# Changing a minibinder against Rus Holliday junction resolvase

The target was Rus Holliday junction resolvase.

Target sequence: MTNLRITTAQARKAGLGPRFGVKTKSGKRTTNPDPVPKVPAHLVEGQGFAPMNNELLWCEVLITPPTVNHYWIRGKNKTNRLSKRAIHFIDVMKRFIEPAGYLGRVRVRIEYAPPDAKVRDIDNIVKPCFDALSKAGLILDDSQVDELTVKRLPVFKGGKLVIQVEKLKV

Starting binder sequence: MEREDQSRILEALKKYAEKRGIDVVVAVRLMPAKGSDGKKRLAVKIVFVYPDGDYDVLNLKAEYVDEIIELFK

Here is the predicted structure of the unmutated complex.
Amino acid sequence: MTNLRITTAQARKAGLGPRFGVKTKSGKRTTNPDPVPKVPAHLVEGQGFAPMNNELLWCEVLITPPTVNHYWIRGKNKTNRLSKRAIHFIDVMKRFIEPAGYLGRVRVRIEYAPPDAKVRDIDNIVKPCFDALSKAGLILDDSQVDELTVKRLPVFKGGKLVIQVEKLKV
Amino acid sequence: MEREDQSRILEALKKYAEKRGIDVVVAVRLMPAKGSDGKKRLAVKIVFVYPDGDYDVLNLKAEYVDEIIELFK
């Protein structure tokens, strides 16, 4: 898998924390220390998952998805491109979604905890979530979704998103 | 894995990232899978984002909640 990186500026705009950099005596910048502790082998999840019954995905991610209104930005030549927040959101979600390539009909359940009490329309995060499902390869296209449930959860600092995808019985 | 266990892991991860002066994007993936006893198995995936935009990913077994928390003390 190709490593996906975001710039420090992209991270800041996505609401990530402060920046950190280190200069060396030789004038070369070092990378940050590896934050990953030495992990005992028995803790590492290396087995593949077999979905149980009709469930394709169940994940909980501590992220604030972009709204549909801020998902695209206009380029200089009247072209649309993904906002930096949208790129970051998709990159993170790809880390957690298996590219099953399911072709059938699905039910999607989204539960969203906003990062603060600001007034928001509950459906503004739906299109970004659907786009994440297709761009990660879980499904091929949003048109496969026959049932959608969206639920607002209590405020959670930094935001929280729960996504469930189930096969629909034909 | 219980929702309380998820909160405990997330709190430990945020404290760890703060202590080290790094940014972290934390995601917990809960995915039904057969284990050796036929029950669901859950995984915790953690994405650490360095200030320069690089990242690391850990994929850990959710059944070892207390040991995971201890790693990030």
């Amino acid at each position: 898998m190709t490593n996906l990186r975001i710039t420090t500026a992209q991270a800041r705009k996505a609401g990530l924390g402060p920046r950190f950099g280190v200069k060396t005596k030789s004038g070369k910048r070092t990378t940050n220390p590896d934050p990953v502790p030495k992990v005992p082998a028995h803790l590492v999840e290396g087995q593949g998952f077999a979905p149980m019954n009709n469930e394709l995905l169940w994940c909980e991610v501590l992220i604030t998805p972009p709204t549909v209104n801020h998902y695209w930005i206009r380029g200089k030549n009247k072209t649309n491109r993904l906002s930096k927040r949208a790129i970051h959101f998709i990159d993170v979600m790809k880390r957690f979604i298996e590219p099953a390539g399911y072709l059938g009909r699905v039910r999607v359940r989204i539960e969203y905890a906003p990062p603060d009490a600001k007034v928001r329309d509950i459906d503004n995060i739906v299109k970004p979530c659907f786009d994440a499902l297709s761009k990660a390869g879980l499904i091929l296209d949003d048109s496969q979704v026959d049932e959608l449930t969206v639920k607002r959860l209590p405020v959670f600092k930094g935001g929280k998103l729960v996504i469930q995808v189930e096969k629909l019985k034909v | 894995m219980e929702r309380e266990d998820q909160s405990r892991i997330l709190e430990a991860l945020k404290k760890y990232a703060e202590k080290r002066g790094i940014d972290v994007v934390v995601a917990v993936r809960l995915m039904p899978a057969k284990g050796s006893d036929g029950k669901k198995r859950l995984a915790v995936k953690i994405v650490f984002v360095y200030p320069d935009g690089d990242y690391d990913v850990l994929n850990l077994k959710a059944e070892y909640v207390d040991e995971i928390i201890e790693l990030f003390k």

All structures and changes in binding were predicted by computer, not measured in the lab.

## Trial 1: N59Y

After N59Y, the binder was predicted to bind about as before. Its Asn59 formed a backbone hydrogen bond with target Glu45. Tyrosine kept that bond and added packing against target Glu45 and Phe49 as the pose shifted. The extra contact brought no clear benefit, so the change was not kept.

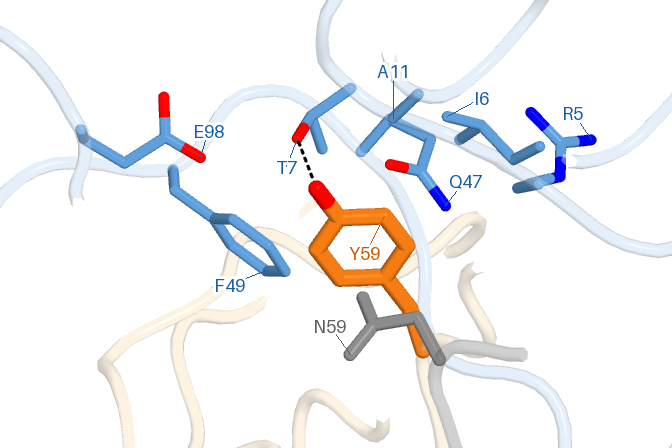
N59Y, with the old side chain gray, the new one orange and target residues, including Gln47, Phe49 and Glu98, blue. Only one of the repeated predictions is pictured each time, with dashes for its possible hydrogen bonds; some don't hold up in repeat predictions, and the text doesn't count them.

## Trial 2: L10R

Put simply, L10R made the modelled binder stick less tightly. Leu10, on the binder's first helix, had rested against target Leu62, and with arginine the binder could not be placed reliably. A charged side chain probably suited this hydrophobic contact poorly.

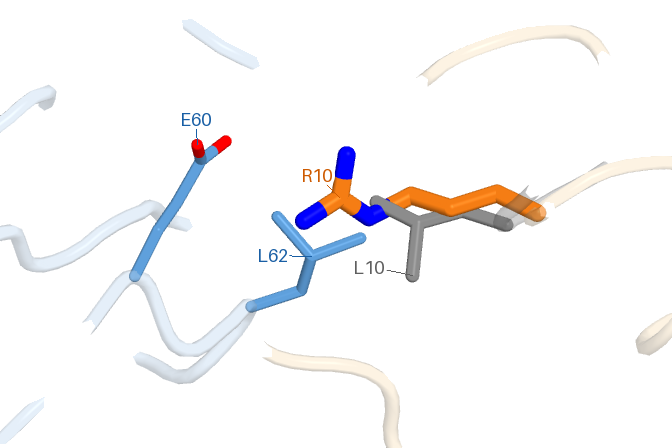
L10R beside target Glu60 and Leu62.

## Trial 3: L58D/E67G

Predicted binding after L58D/E67G moved downward from the best design so far. Binder Leu58 had packed against target Val36 and Val39, while binder Glu67 had hydrogen-bonded to target His42 and touched Leu43. No dependable pose emerged. Either placing a charge against the valines or removing the glutamate side chain could have been responsible.

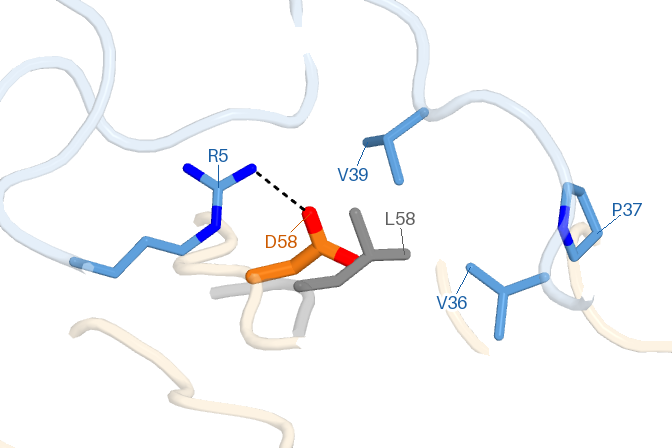
L58D near target Val36, Pro37 and Val39.

## Trial 4: G21I/N59K

After G21I/N59K, the binder was expected to bind more loosely. Its loop residue Gly21 had made no consistent target contact, and its Asn59 had bonded to target Glu45 through the backbone, which lysine could also do. The variant's pose was uncertain, and the contacts did not explain the loss.

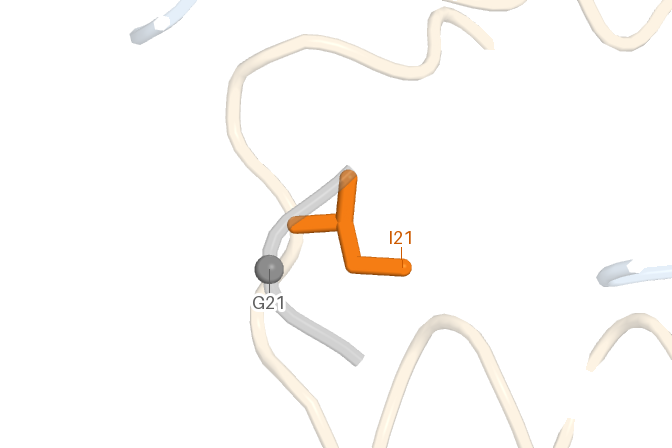
G21I laid onto the earlier design's pose, with no target residue close enough to draw.

## Trial 5: V47D

V47D loosened the binder's predicted hold on the target. Val47, on the binder's second strand, had only grazed target Arg95 and Phe96, and the variant had no reliable placement. Aspartate is charged and forms strands poorly, so it may have disturbed the binder's own sheet.

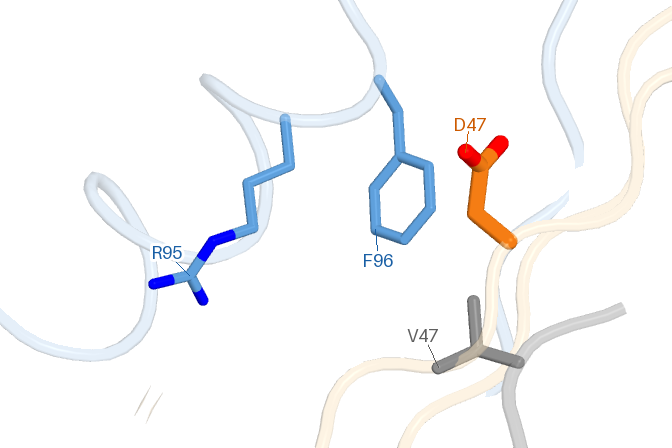
V47D near target Arg95 and Phe96.

## Trial 6: A27E/A33I

Relative to the best design so far, computed binding fell with A27E/A33I. On the binder's first strand, Ala27 had sat against target Val61 and Phe96, whereas Ala33 had scarcely reached target Ala50. The new pose was unresolved. Glutamate in a hydrophobic patch was a plausible cause, although neither change was tested alone.

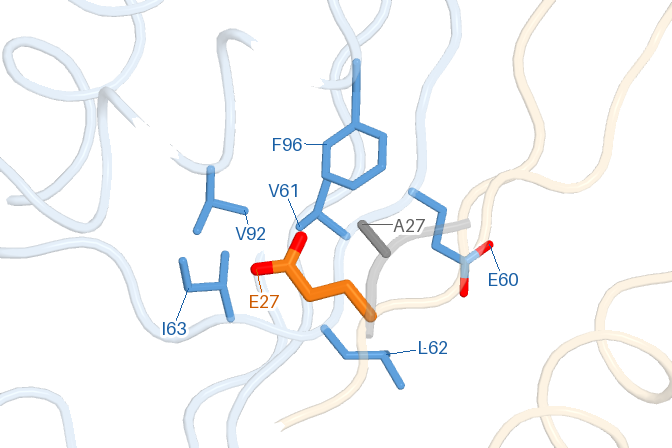
A27E laid onto the earlier design's pose, near target Val61, Val92 and Phe96.

## Trial 7: L30F/D56G

After L30F/D56G, the prediction was for looser binding. Binder Leu30 had brushed target Trp58, and binder Asp56 had packed against target Val36, close to the similarly charged Asp34. Removing that repulsion might have helped, but no trustworthy pose resulted. A flexible glycine within a strand, or the bulkier phenylalanine, may have outweighed any relief.

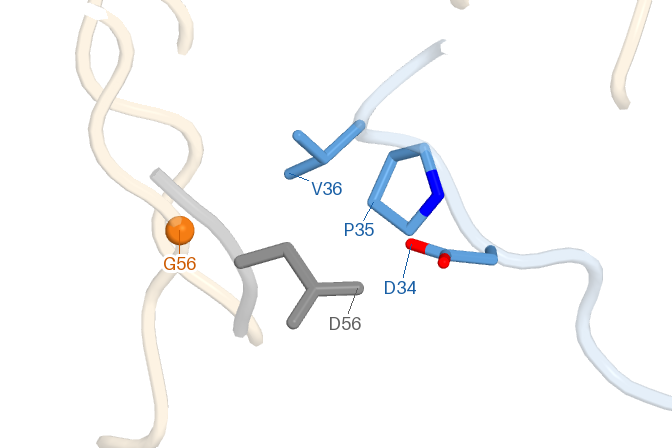
D56G beside target Asp34, Pro35 and Val36.

## Trial 8: D23Y

In the prediction, D23Y made the binder stick less tightly. Asp23, at the start of its first strand, had made only glancing contact with target Arg19. The variant could not be positioned with confidence, leaving the loss unexplained.

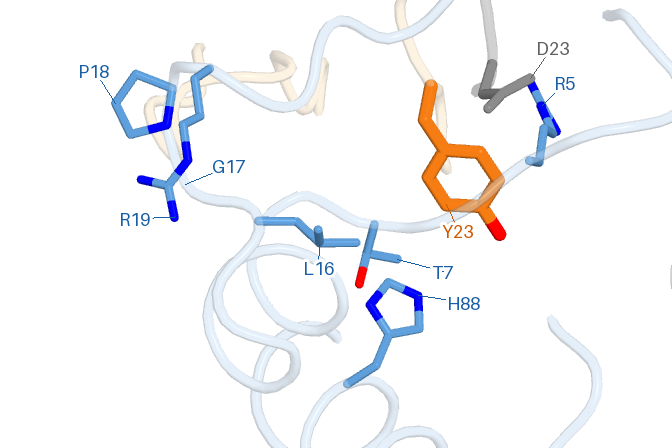
D23Y near target Pro18, Arg19 and His88.

## Trial 9: F72Y

Modelled binding after F72Y stayed roughly level with the best design so far. Both rings, on the binder's second helix, packed against target Pro37, so the added hydroxyl appeared to offer little. Elsewhere, binder Tyr16 lost its hydrogen bond to the backbone of target Pro35. The change was set aside.

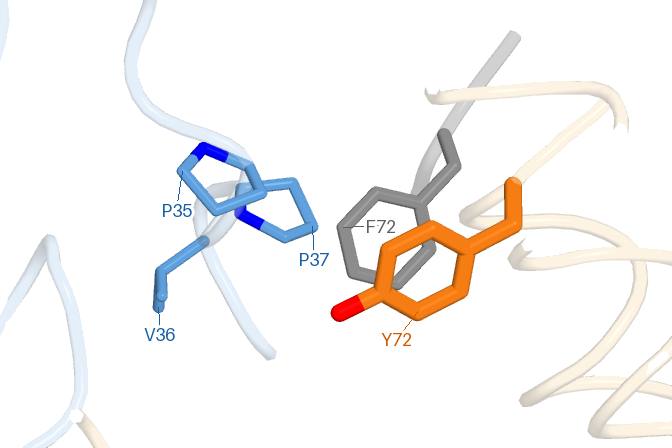
F72Y beside target Pro35, Val36 and Pro37.

## Trial 10: L10I/Y64S

After L10I/Y64S, the binder was predicted to bind more loosely. Its Leu10 had contacted target Leu62, and its loop residue Tyr64 had covered target His42 and Leu43. The variant lacked a reliable pose. Isoleucine preserved hydrophobic character while serine removed a whole ring, making Y64S the likelier, though unproven, cause.

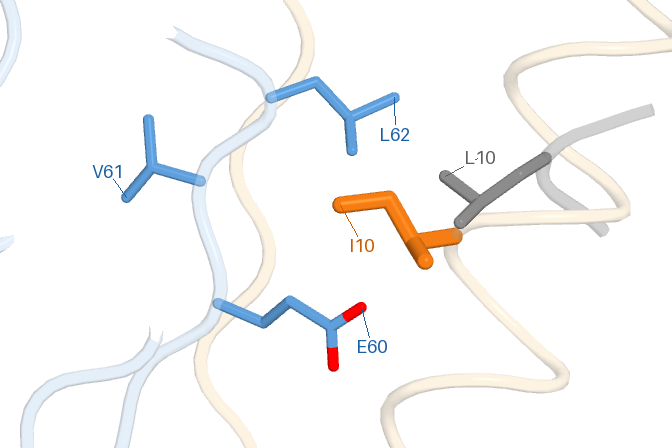
L10I near target Glu60, Val61 and Leu62.

## Trial 11: P32R/V49I

P32R/V49I left the modelled binder sticking much as before. Binder Arg32 retained proline's contact with target Met52 and added a salt bridge to Glu55. Binder Ile49 reached target Val92 and Arg95, where valine had made no lasting contact.

In the shifted pose, binder Arg3 paired with target Glu111, and the backbone of binder Gly53 bonded to target Arg95. These additions did not improve the prediction, and the starting binder remained the best design so far.

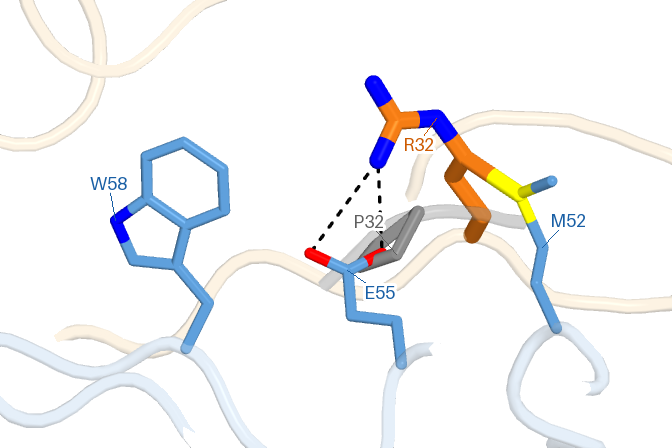
P32R near target Met52, Glu55 and Trp58.

## Trial 12: P32M/Y55K

Predicted binding moved upward with P32M/Y55K. Binder Met32 still packed against target Met52 and gained a backbone hydrogen bond with target Ala50. Proline lacks an amide hydrogen and constrains the backbone, so replacing it may have eased this pairing.

On the binder's third strand, Tyr55 had packed against and hydrogen-bonded to target Arg95. Lysine kept the packing and bonded to that residue's backbone. Binder Gly53 also gained a bond to target Arg95, and binder Asn59 met target Phe49. Both changes were carried forward, their separate contributions unknown.

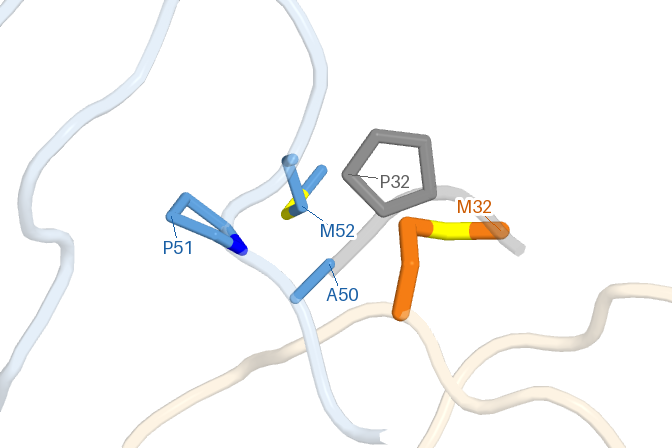
P32M, with the old binder laid onto the new pose, beside target Ala50, Pro51 and Met52.

## Trial 13: A27I/S36K

After A27I/S36K, the binder was expected to bind tighter. Its Ala27 had packed against target Val61 and Phe96, whereas isoleucine only skimmed target Cys59 and Glu60. In a binder loop, Ser36 had lacked a steady partner, and lysine just reached target Gln47.

Binder Tyr16 gained packing against target Pro37, but binder Ser7 lost a hydrogen bond to target Glu60, and binder Val49 left target Val92. These contacts offered no clear explanation for the gain. Both changes were kept.

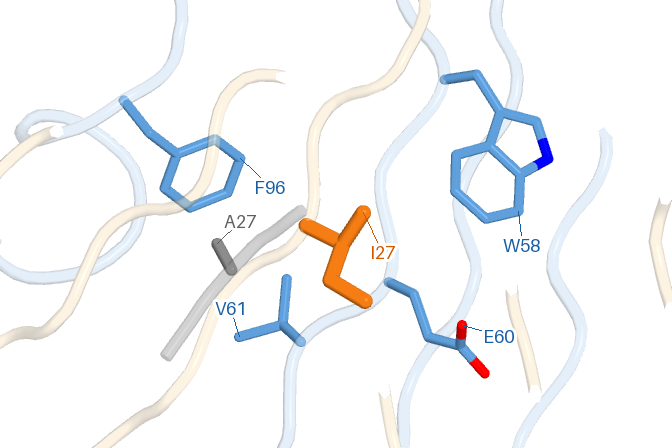
A27I among target Trp58, Glu60, Val61 and Phe96.

## Trial 14: M32L

Put simply, M32L made the modelled binder stick far more tightly. Its Met32 had bonded to target Ala50 and packed against Ala50 and Met52. As the pose shifted, leucine instead lay against target Glu45 and Phe49, taking over from binder Ala33 at both and from binder Met31 at the phenylalanine.

New backbone hydrogen bonds joined binder Arg29 to target Trp58 and binder Met31 to target Met52, while binder Val24 packed against target Ile63. The branched leucine may have favored a better alignment of the whole first strand. This became the best design so far.

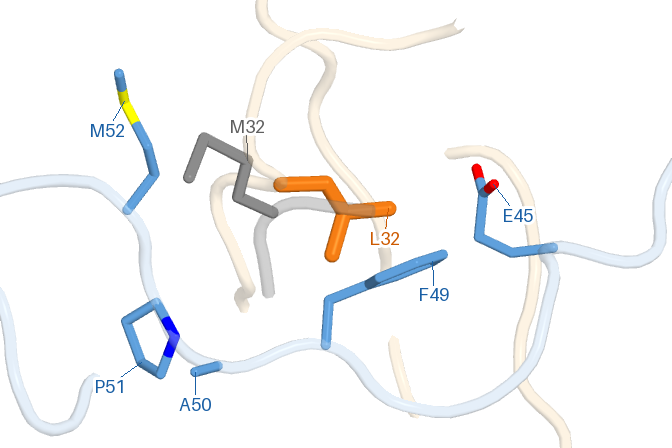
M32L near target Glu45, Phe49, Ala50 and Met52.

## Trial 15: R29S/N59Y

Against the best design so far, computed binding dropped sharply with R29S/N59Y. Binder Arg29 had formed a salt bridge with target Glu55, along with packing and a backbone bond to Trp58. Serine merely packed against target Cys59. Binder Tyr59 kept the backbone bond to target Glu45 and added packing against Glu45 and Phe49.

The pose shifted, and despite new contacts from its first helix, the binder lost interactions with target Ile63, His88 and Phe156. N59Y alone had been neutral in the starting binder, which pointed tentatively to R29S. Neither change was kept.

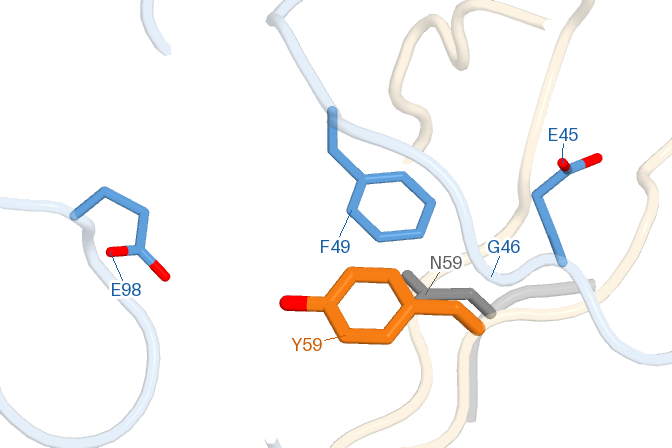
N59Y near target Glu45, Phe49 and Glu98.

## Trial 16: L10I/R29Y

After L10I/R29Y, the binder was predicted to bind tighter. Its Ile10 retained leucine's contacts with target Glu60, Leu62 and Phe156. Binder Tyr29 gave up the salt bridge to target Glu55, but kept the packing and backbone bond with Trp58 and also reached Glu60. Binder Lys14 gained a hydrogen bond to the backbone of target Lys157.

A broad ring may have covered this target strand better than arginine did, although neither change was isolated. Both were kept.

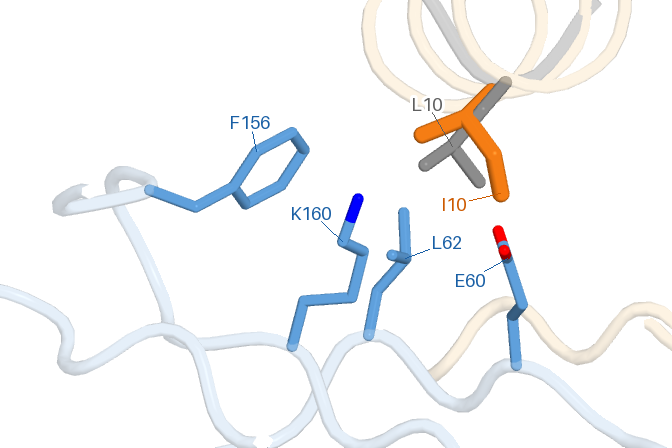
L10I beside target Glu60, Leu62, Phe156 and Lys160.

## The design with L10I/A27I/R29Y/P32L/S36K/Y55K

The design from trial 16 was the best overall, with a confidently modelled interface and far better predicted binding than the start.

Final binder sequence: MEREDQSRIIEALKKYAEKRGIDVVVIVYLMLAKGKDGKKRLAVKIVFVYPDGDKDVLNLKAEYVDEIIELFK

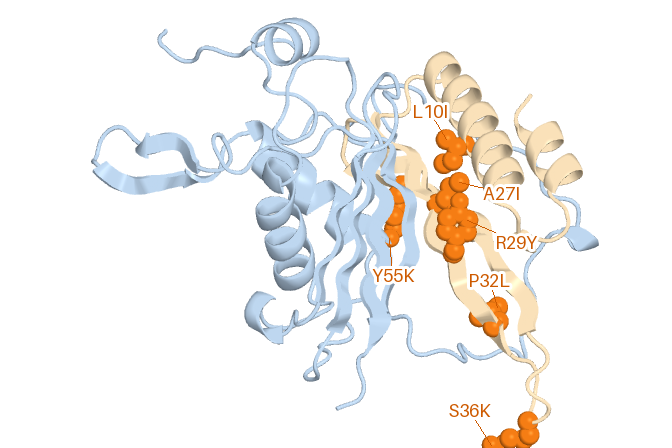
The whole final complex, with the target pale blue, the binder pale orange and side chains that differ from the start as orange spheres.

## What this target wanted from a binder

The predictions favored backbone pairing: binder positions 25, 27, 29, 31 and 33 with target Leu62, Glu60, Trp58, Met52 and Ala50, and binder positions 59 and 61 with target Glu45 and Leu43.

Among binder side chains, the clearest preference was leucine at 32, against target Phe49. The predictions also favored leucine or isoleucine at 10, against target Leu62, and a large residue such as tyrosine at 29, against target Trp58. Binder Leu58, Leu60, Tyr64 and Leu71 covered the target loop from Val36 to Leu43. Binder Ile27, Lys36 and Lys55 were supported only as parts of paired changes.

The predictions disfavored arginine at binder position 10, aspartate at 47 and tyrosine at 23. With less certainty, because the changes came in pairs, they also argued against acidic residues at 27 and 58 and against shrinking the side chains at 29, 64 and 67.